# Tuning a minibinder against an archaeal JAB domain protein

The target is a JAB domain-containing protein from Archaea: MSFRFKKELLEALCDACRQVYPNEFLALLGVKKDKGLVEEFVAVPAEFGRNFSSYRLDLLPIDSSIVGSIHSHPSASANPSIQDLKVFARGKVNLIIAFPFDLKTIKAFDNHGKELEIVME

The starting design is a 64-residue minibinder: MPPFTPKQKEEIIQQALQLYKFAAERKDEKLAQFIIDGMKRFFGLSKEEVEKKVKEVEEVIKNQ

Here is the predicted structure of the unmutated complex.
């Protein structure tokens, strides 16, 4: 399960993180016809990630095109917390974008929290 | 059973519209387009429904 990312998508996600800072940004990541290319997102309220048991992200009216999540850290660390790992378990690929929210502050993780290389297109 | 309640769906749509407003105010056209596309794709909103909601946000911006 290897995912590539549309560069413009990652840039837009960084912009979104900057625009809501110091509030947390959370979104779900999607693919289209190319199931290995992440090229869409849908922003969701940040409390969905903090109160995960109250929201069933796998029940959104979105088909199998949702492959993971992205959220921001207000610190410079993109290292996942224990709570982040619970959210990651529900996705195939998960991003953390850390302050100051540039392409180089992004880390990607699989559903077990293992860091993945980010491949852009 | 729907994957989320009508209240939860509305919360997500309102979050998307608020993010759109921030992007439009900063003239961040790429982010604004990603937000629109996400609403259409993930919630099945018609083009007309999304355009109506976006127009309402743009009127709010114009009147600030």

The site takes in a helical stretch of the target (E8, L9, A12, D15, A16, Q19, V20), a strand running from E39 to A43, and the nearby V44, P45, F48 and I66. The binder meets it with its first two helices and adjoining loops. Every structure here is predicted, and every verdict on binding is computed from those structures rather than measured.

Each step mutates the working design, meaning the best binder so far. Mutations always belong to the binder, and the target's residues are marked as such.

Step 1. The predicted verdict on L31D is a large setback. L31, in the binder's second helix, lies against target A12, D15, A16 and F41. With aspartate there, the model finds no convincing way to seat the binder. The likely problem is that a short, charged side chain replaces a greasy one on a mostly nonpolar patch, right beside the negative charge of target D15. Leucine stays.

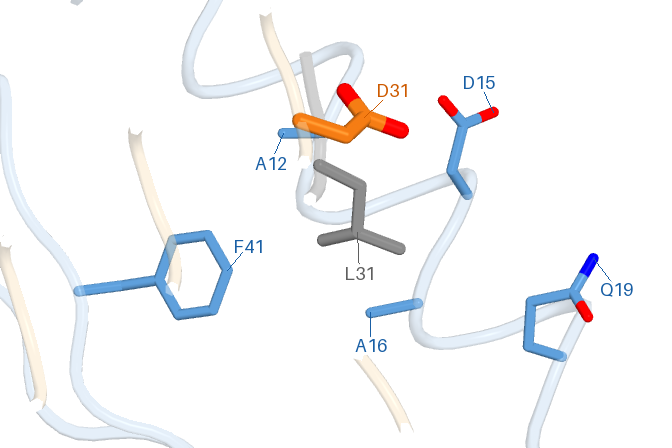
L31D beside target A12, D15, A16, Q19 and F41, with the old side chain in gray, the new one in orange and the target's residues in blue. Each close-up shows one of several predicted models, with close polar atoms joined by dashes; only those that persist from model to model count as bonds in the text.

Step 2. Against the working design, K30Y loses heavily on predicted affinity. Binder K30, also in the second helix, forms a salt bridge with target E8, whereas tyrosine hardly reaches that glutamate. A neutral ring cannot replace a pair of opposite charges, which probably explains the loss. The mutation is dropped.

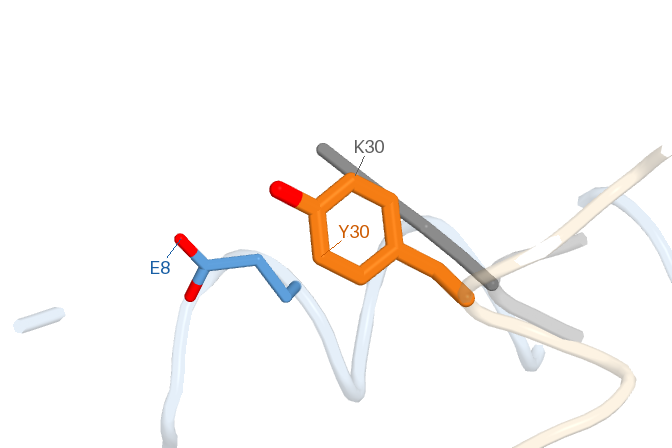
K30Y and target E8.

Step 3. Once I12M, Q15F, A23P and R26N are in the first helix, affinity is expected to be about the same. Methionine at 12 still rests on target V44 and F48, and phenylalanine at 15 covers target A43, V44 and P45 as glutamine does. Target Q19 loses its hydrogen bonds to binder D28 and the A23 backbone, and both P23 and N26 only graze it. Gains and losses could be cancelling, but the group doesn't separate them. None is kept.

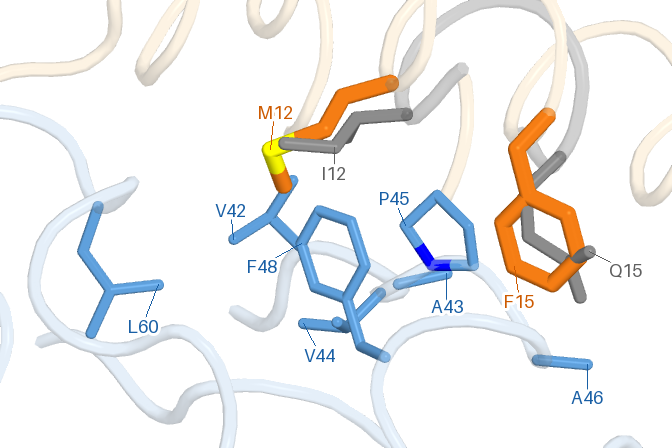
I12M and Q15F near target V42 to A46, F48 and L60.

Step 4. The computed effect of P2F, D28R, L31A and F42Y together is strongly detrimental. Position 2, in the opening loop, has no steady contact either way. Arginine at loop position 28 turns a like-charge pairing with target D15 into a salt bridge. In the second helix, though, A31 reaches only target A12, and Y42 gains a hydrogen bond to target E40 while leaving target G30 and F41. Lost packing plausibly outweighs the new polar contacts, although no single mutation can be blamed. All four are discarded.

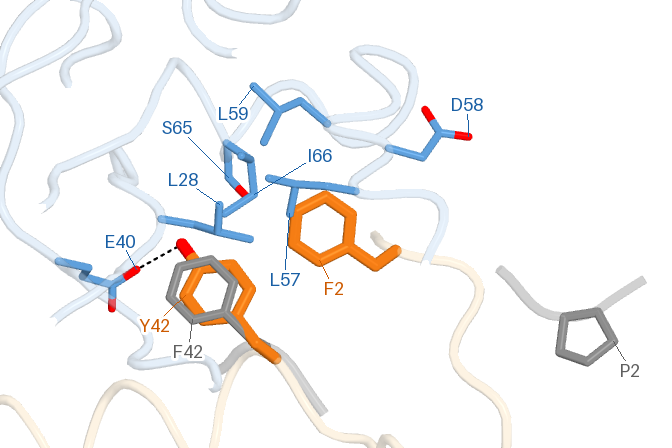
F42Y and P2F with target L28, E40, L57 to L59, S65 and I66.

Step 5. The F22A change is predicted to help binding. Binder F22, in the first helix, leans on target Q19 and V20, and alanine keeps only Q19. Elsewhere, binder F4 reaches target F48, the L19 backbone hydrogen-bonds to target Q19, and R41 pairs with target D63, while D28 loses its bond to target Q19. Removing the ring may let the binder settle more comfortably. F22A joins the working design.

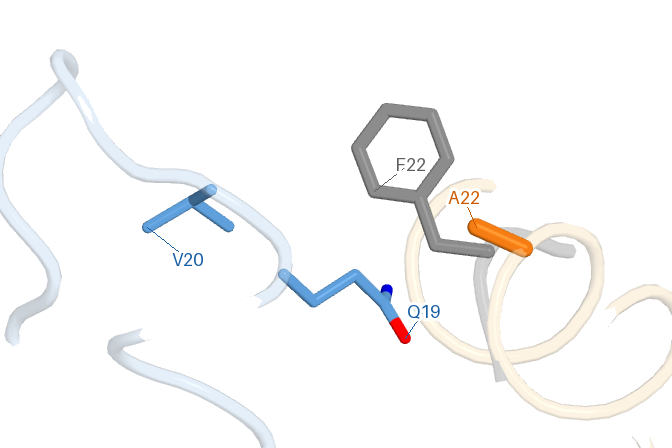
F22A next to target Q19 and V20.

Step 6. D28N comes out as a neutral change in the prediction. Binder D28 sits close to target D15, acid against acid, and asparagine replaces that repulsion with a hydrogen bond. It looks like an easy gain, but binder R26 loses a hydrogen bond to target Q19 and R41 loses its salt bridge to target D63. These may offset it, or the repulsion may cost little in the first place. Aspartate remains.

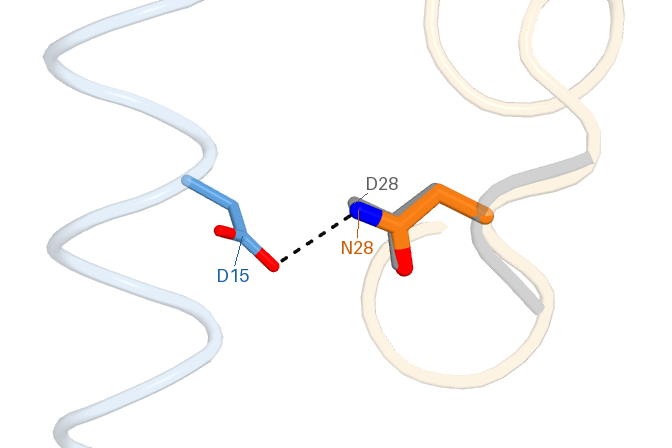
D28N and target D15.

Step 7. Tried alone, R26N ties with the working design on predicted affinity. Arginine and asparagine both hydrogen-bond to target Q19 from this spot in the first helix, so arginine's length and charge seem dispensable. The working design keeps R26.

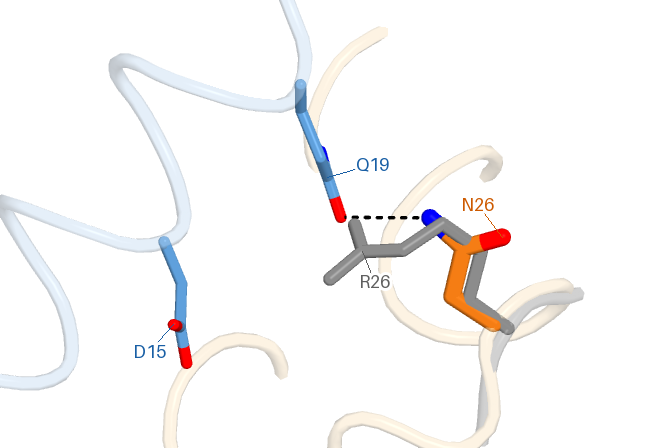
R26N with target D15 and Q19.

Step 8. With L31F in the sequence, modelled affinity is much lower. Phenylalanine still touches target A12, A16 and F41, but no longer D15. The first helix suffers too, as binder L19, A22 and A23 lose their contacts with target Q19. The ring is probably too bulky or rigid for this space and disturbs the surrounding fit, so being hydrophobic is not enough. Leucine is retained.

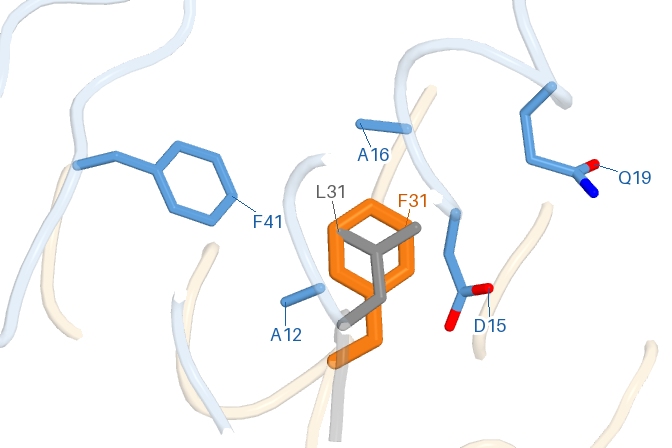
L31F among target A12, D15, A16, Q19 and F41.

Step 9. No real effect on affinity is expected from R41I. Binder R41, in the second helix, is a busy residue. It forms salt bridges with target E40 and D63, hydrogen-bonds to target S65 and the V31 backbone, and rests against target K32 and I62. Isoleucine merely sits against target E40. Polar contacts often earn little because water offers similar partners, and that may be the case here. Arginine stays.

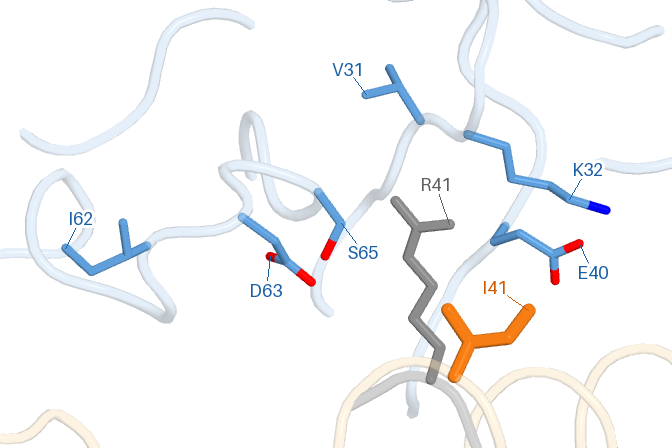
R41I with target V31, K32, E40, I62, D63 and S65.

Step 10. G38A helps binding, according to the model. Glycine, in the second helix, only brushes target F41, while alanine's methyl group settles against target V42. Alanine also favors a helix more than glycine does, so both packing and helix stability may contribute. The gain comes despite binder R41 losing its salt bridge to target D63. G38A is carried forward.

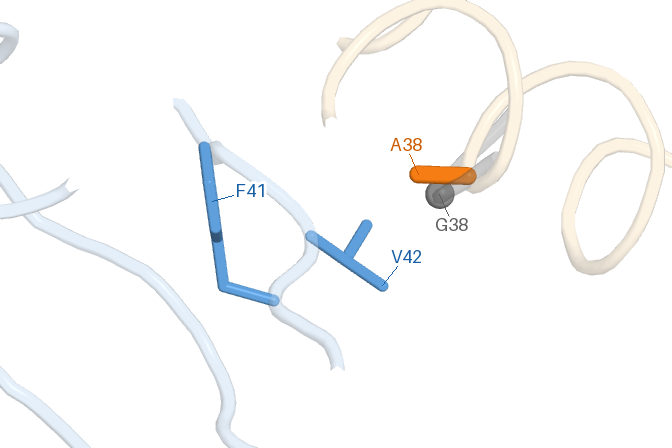
G38A beside target F41 and V42.

Step 11. Taken together, E11P, Q15Y, R26N and F43L are a predicted improvement. In the first helix, tyrosine at 15 trades glutamine's hydrogen bond to the target V44 backbone for coverage of target A43, V44 and P45. Position 11 skims target P45 and F48 before and after, and N26 gives up arginine's hydrogen bond to target Q19. Leucine at loop position 43 keeps the contact with target V42. Meanwhile, binder F4 moves from target F48 to V42 and V44, and L31 loses touch with target F41. Better nonpolar packing along this stretch is a reasonable guess, but the credit belongs to the group. All four enter the working design.

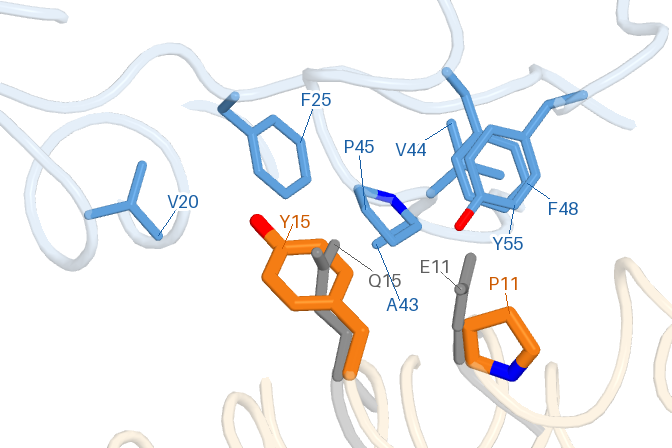
Q15Y and E11P near target V20, F25, A43 to P45, F48 and Y55.

Step 12. The D28E variant draws level with the working design on computed affinity. The longer acid still lies against target D15 and still carries the same charge, and binder P11 picks up contact with target F48. As with asparagine, the position seems fairly forgiving. D28 is kept.

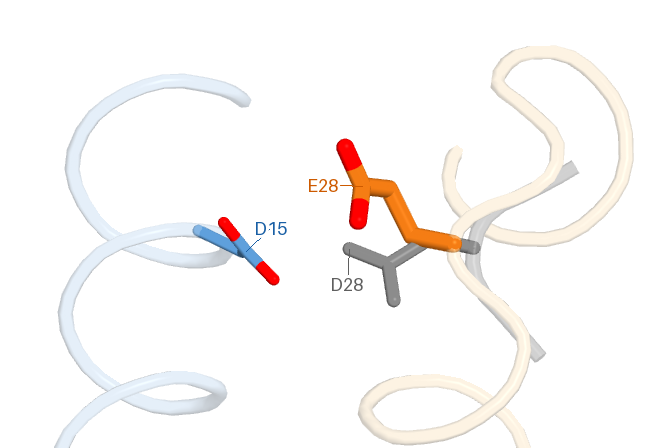
D28E and target D15.

Step 13. Once R41K is in place, predicted affinity is essentially unchanged. Lysine reproduces arginine's salt bridge with target E40 and its hydrogen bond to the target V31 backbone. Since isoleucine also tied, this position appears to set few demands. The mutation is not adopted.

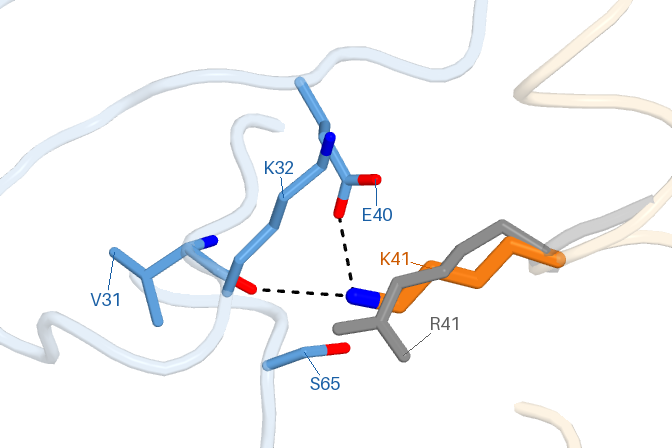
R41K with target V31, K32, E40 and S65.

Step 14. The predicted effect of F4M, K7Y, P11E and L31Y is severely detrimental. No reliable complex emerges, so only the old contacts can guide us. Binder F4 lies on target L28, V42 and V44, K7 has no steady partner, P11 is at the margin, and L31 covers target A12, D15 and A16. Given step 8, a ring at 31 is the natural suspect, though the other mutations may contribute. The set is discarded.

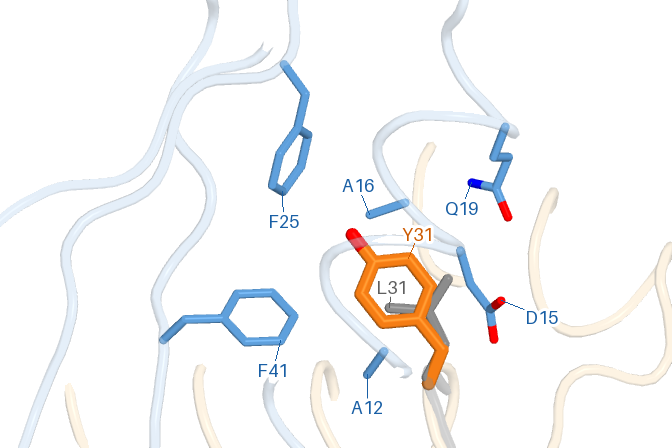
L31Y laid onto the earlier design's pose, with target A12, D15, A16, Q19, F25 and F41.

Step 15. The Y15I change is computed to be neutral for binding. Isoleucine holds on to target A43 and P45 but loses V44. Other contacts reshuffle: binder L19 gains target A16 and L31 regains target F41, while L43 leaves target V42 and the A23 backbone releases target Q19. An aromatic ring is apparently not required at 15. Tyrosine stays.

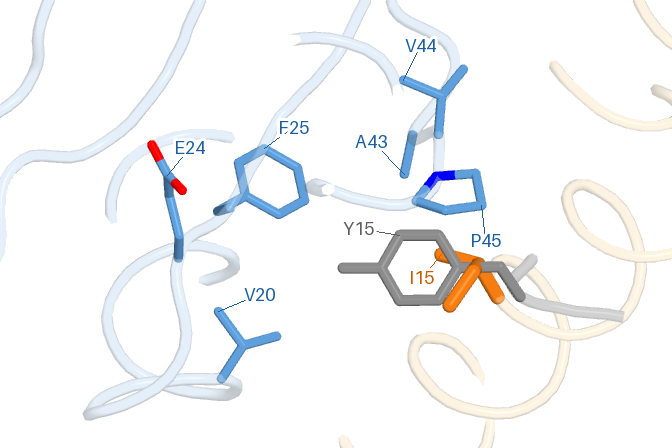
Y15I near target V20, E24, F25 and A43 to P45.

Step 16. In the prediction, A38M amounts to a neutral change. Methionine spreads over target F41, V42 and A43, where alanine touches only V42, but binder L43 loses its own contact with target V42. There seems to be room for a longer side chain, with no net reward for filling it. Alanine remains.

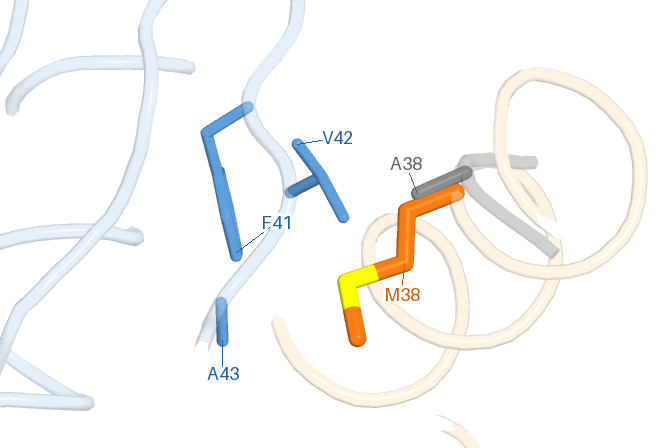
A38M against target F41, V42 and A43.

Step 17. L31Q falls far behind the working design on predicted affinity. Leucine's contacts with target A12, D15 and A16 give way to a model with no dependable binding position. Glutamine is uncharged and close to leucine in size, which suggests that polarity alone is enough to spoil this patch. L31 is kept.

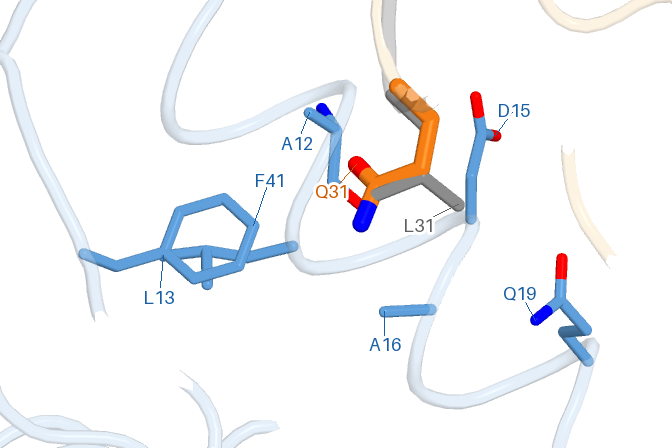
L31Q laid onto the earlier design's pose, with target A12, L13, D15, A16, Q19 and F41.

The best design overall is the one from step 11, carrying E11P, Q15Y, F22A, R26N, G38A and F43L: MPPFTPKQKEPIIQYALQLYKAAAENKDEKLAQFIIDAMKRFLGLSKEEVEKKVKEVEEVIKNQ

It is predicted to bind far better than the starting design, and its interface is modelled with confidence.

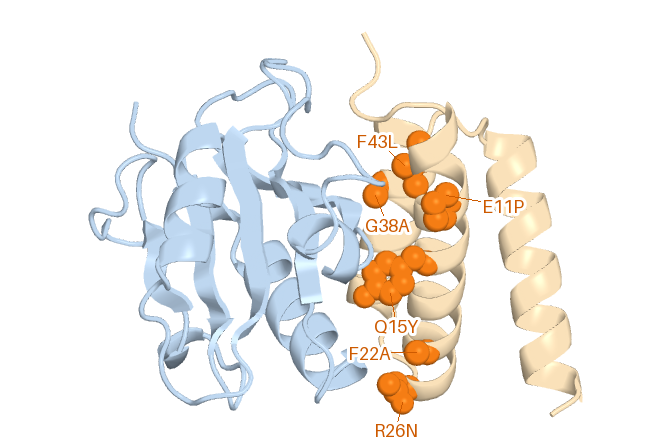
The final complex, with the target in pale blue, the binder in pale orange and the side chains that differ from the start as orange spheres.

So what does this target want? Above all, the predictions favor leucine at binder position 31, against target A12, D15 and A16, and a positive charge at 30, where lysine pairs with target E8. Avoid acids, amides and rings at 31, and tyrosine at 30. Alanine at 31 also fares badly, though it is only tried alongside other mutations.

Around that pair, the modelled interface is largely nonpolar. Binder F34 rests on target E8, L9, A12 and F41, F42 on target E40, V42 and I66, and F4 and I12 around target V44. None of these is mutated alone, so their individual worth is uncertain. Position 15, over target A43 to P45, accepts either tyrosine or isoleucine.

The predictions also favor alanine over phenylalanine at 22, beside target Q19, and alanine over glycine at 38, beside target V42, where methionine adds nothing further. The single mutations at 26, 28 and 41 make little computed difference, even when they gain or lose hydrogen bonds and salt bridges. Beyond the charge pair at target E8, this surface appears to reward a well-fitted nonpolar side chain more than an extra polar contact.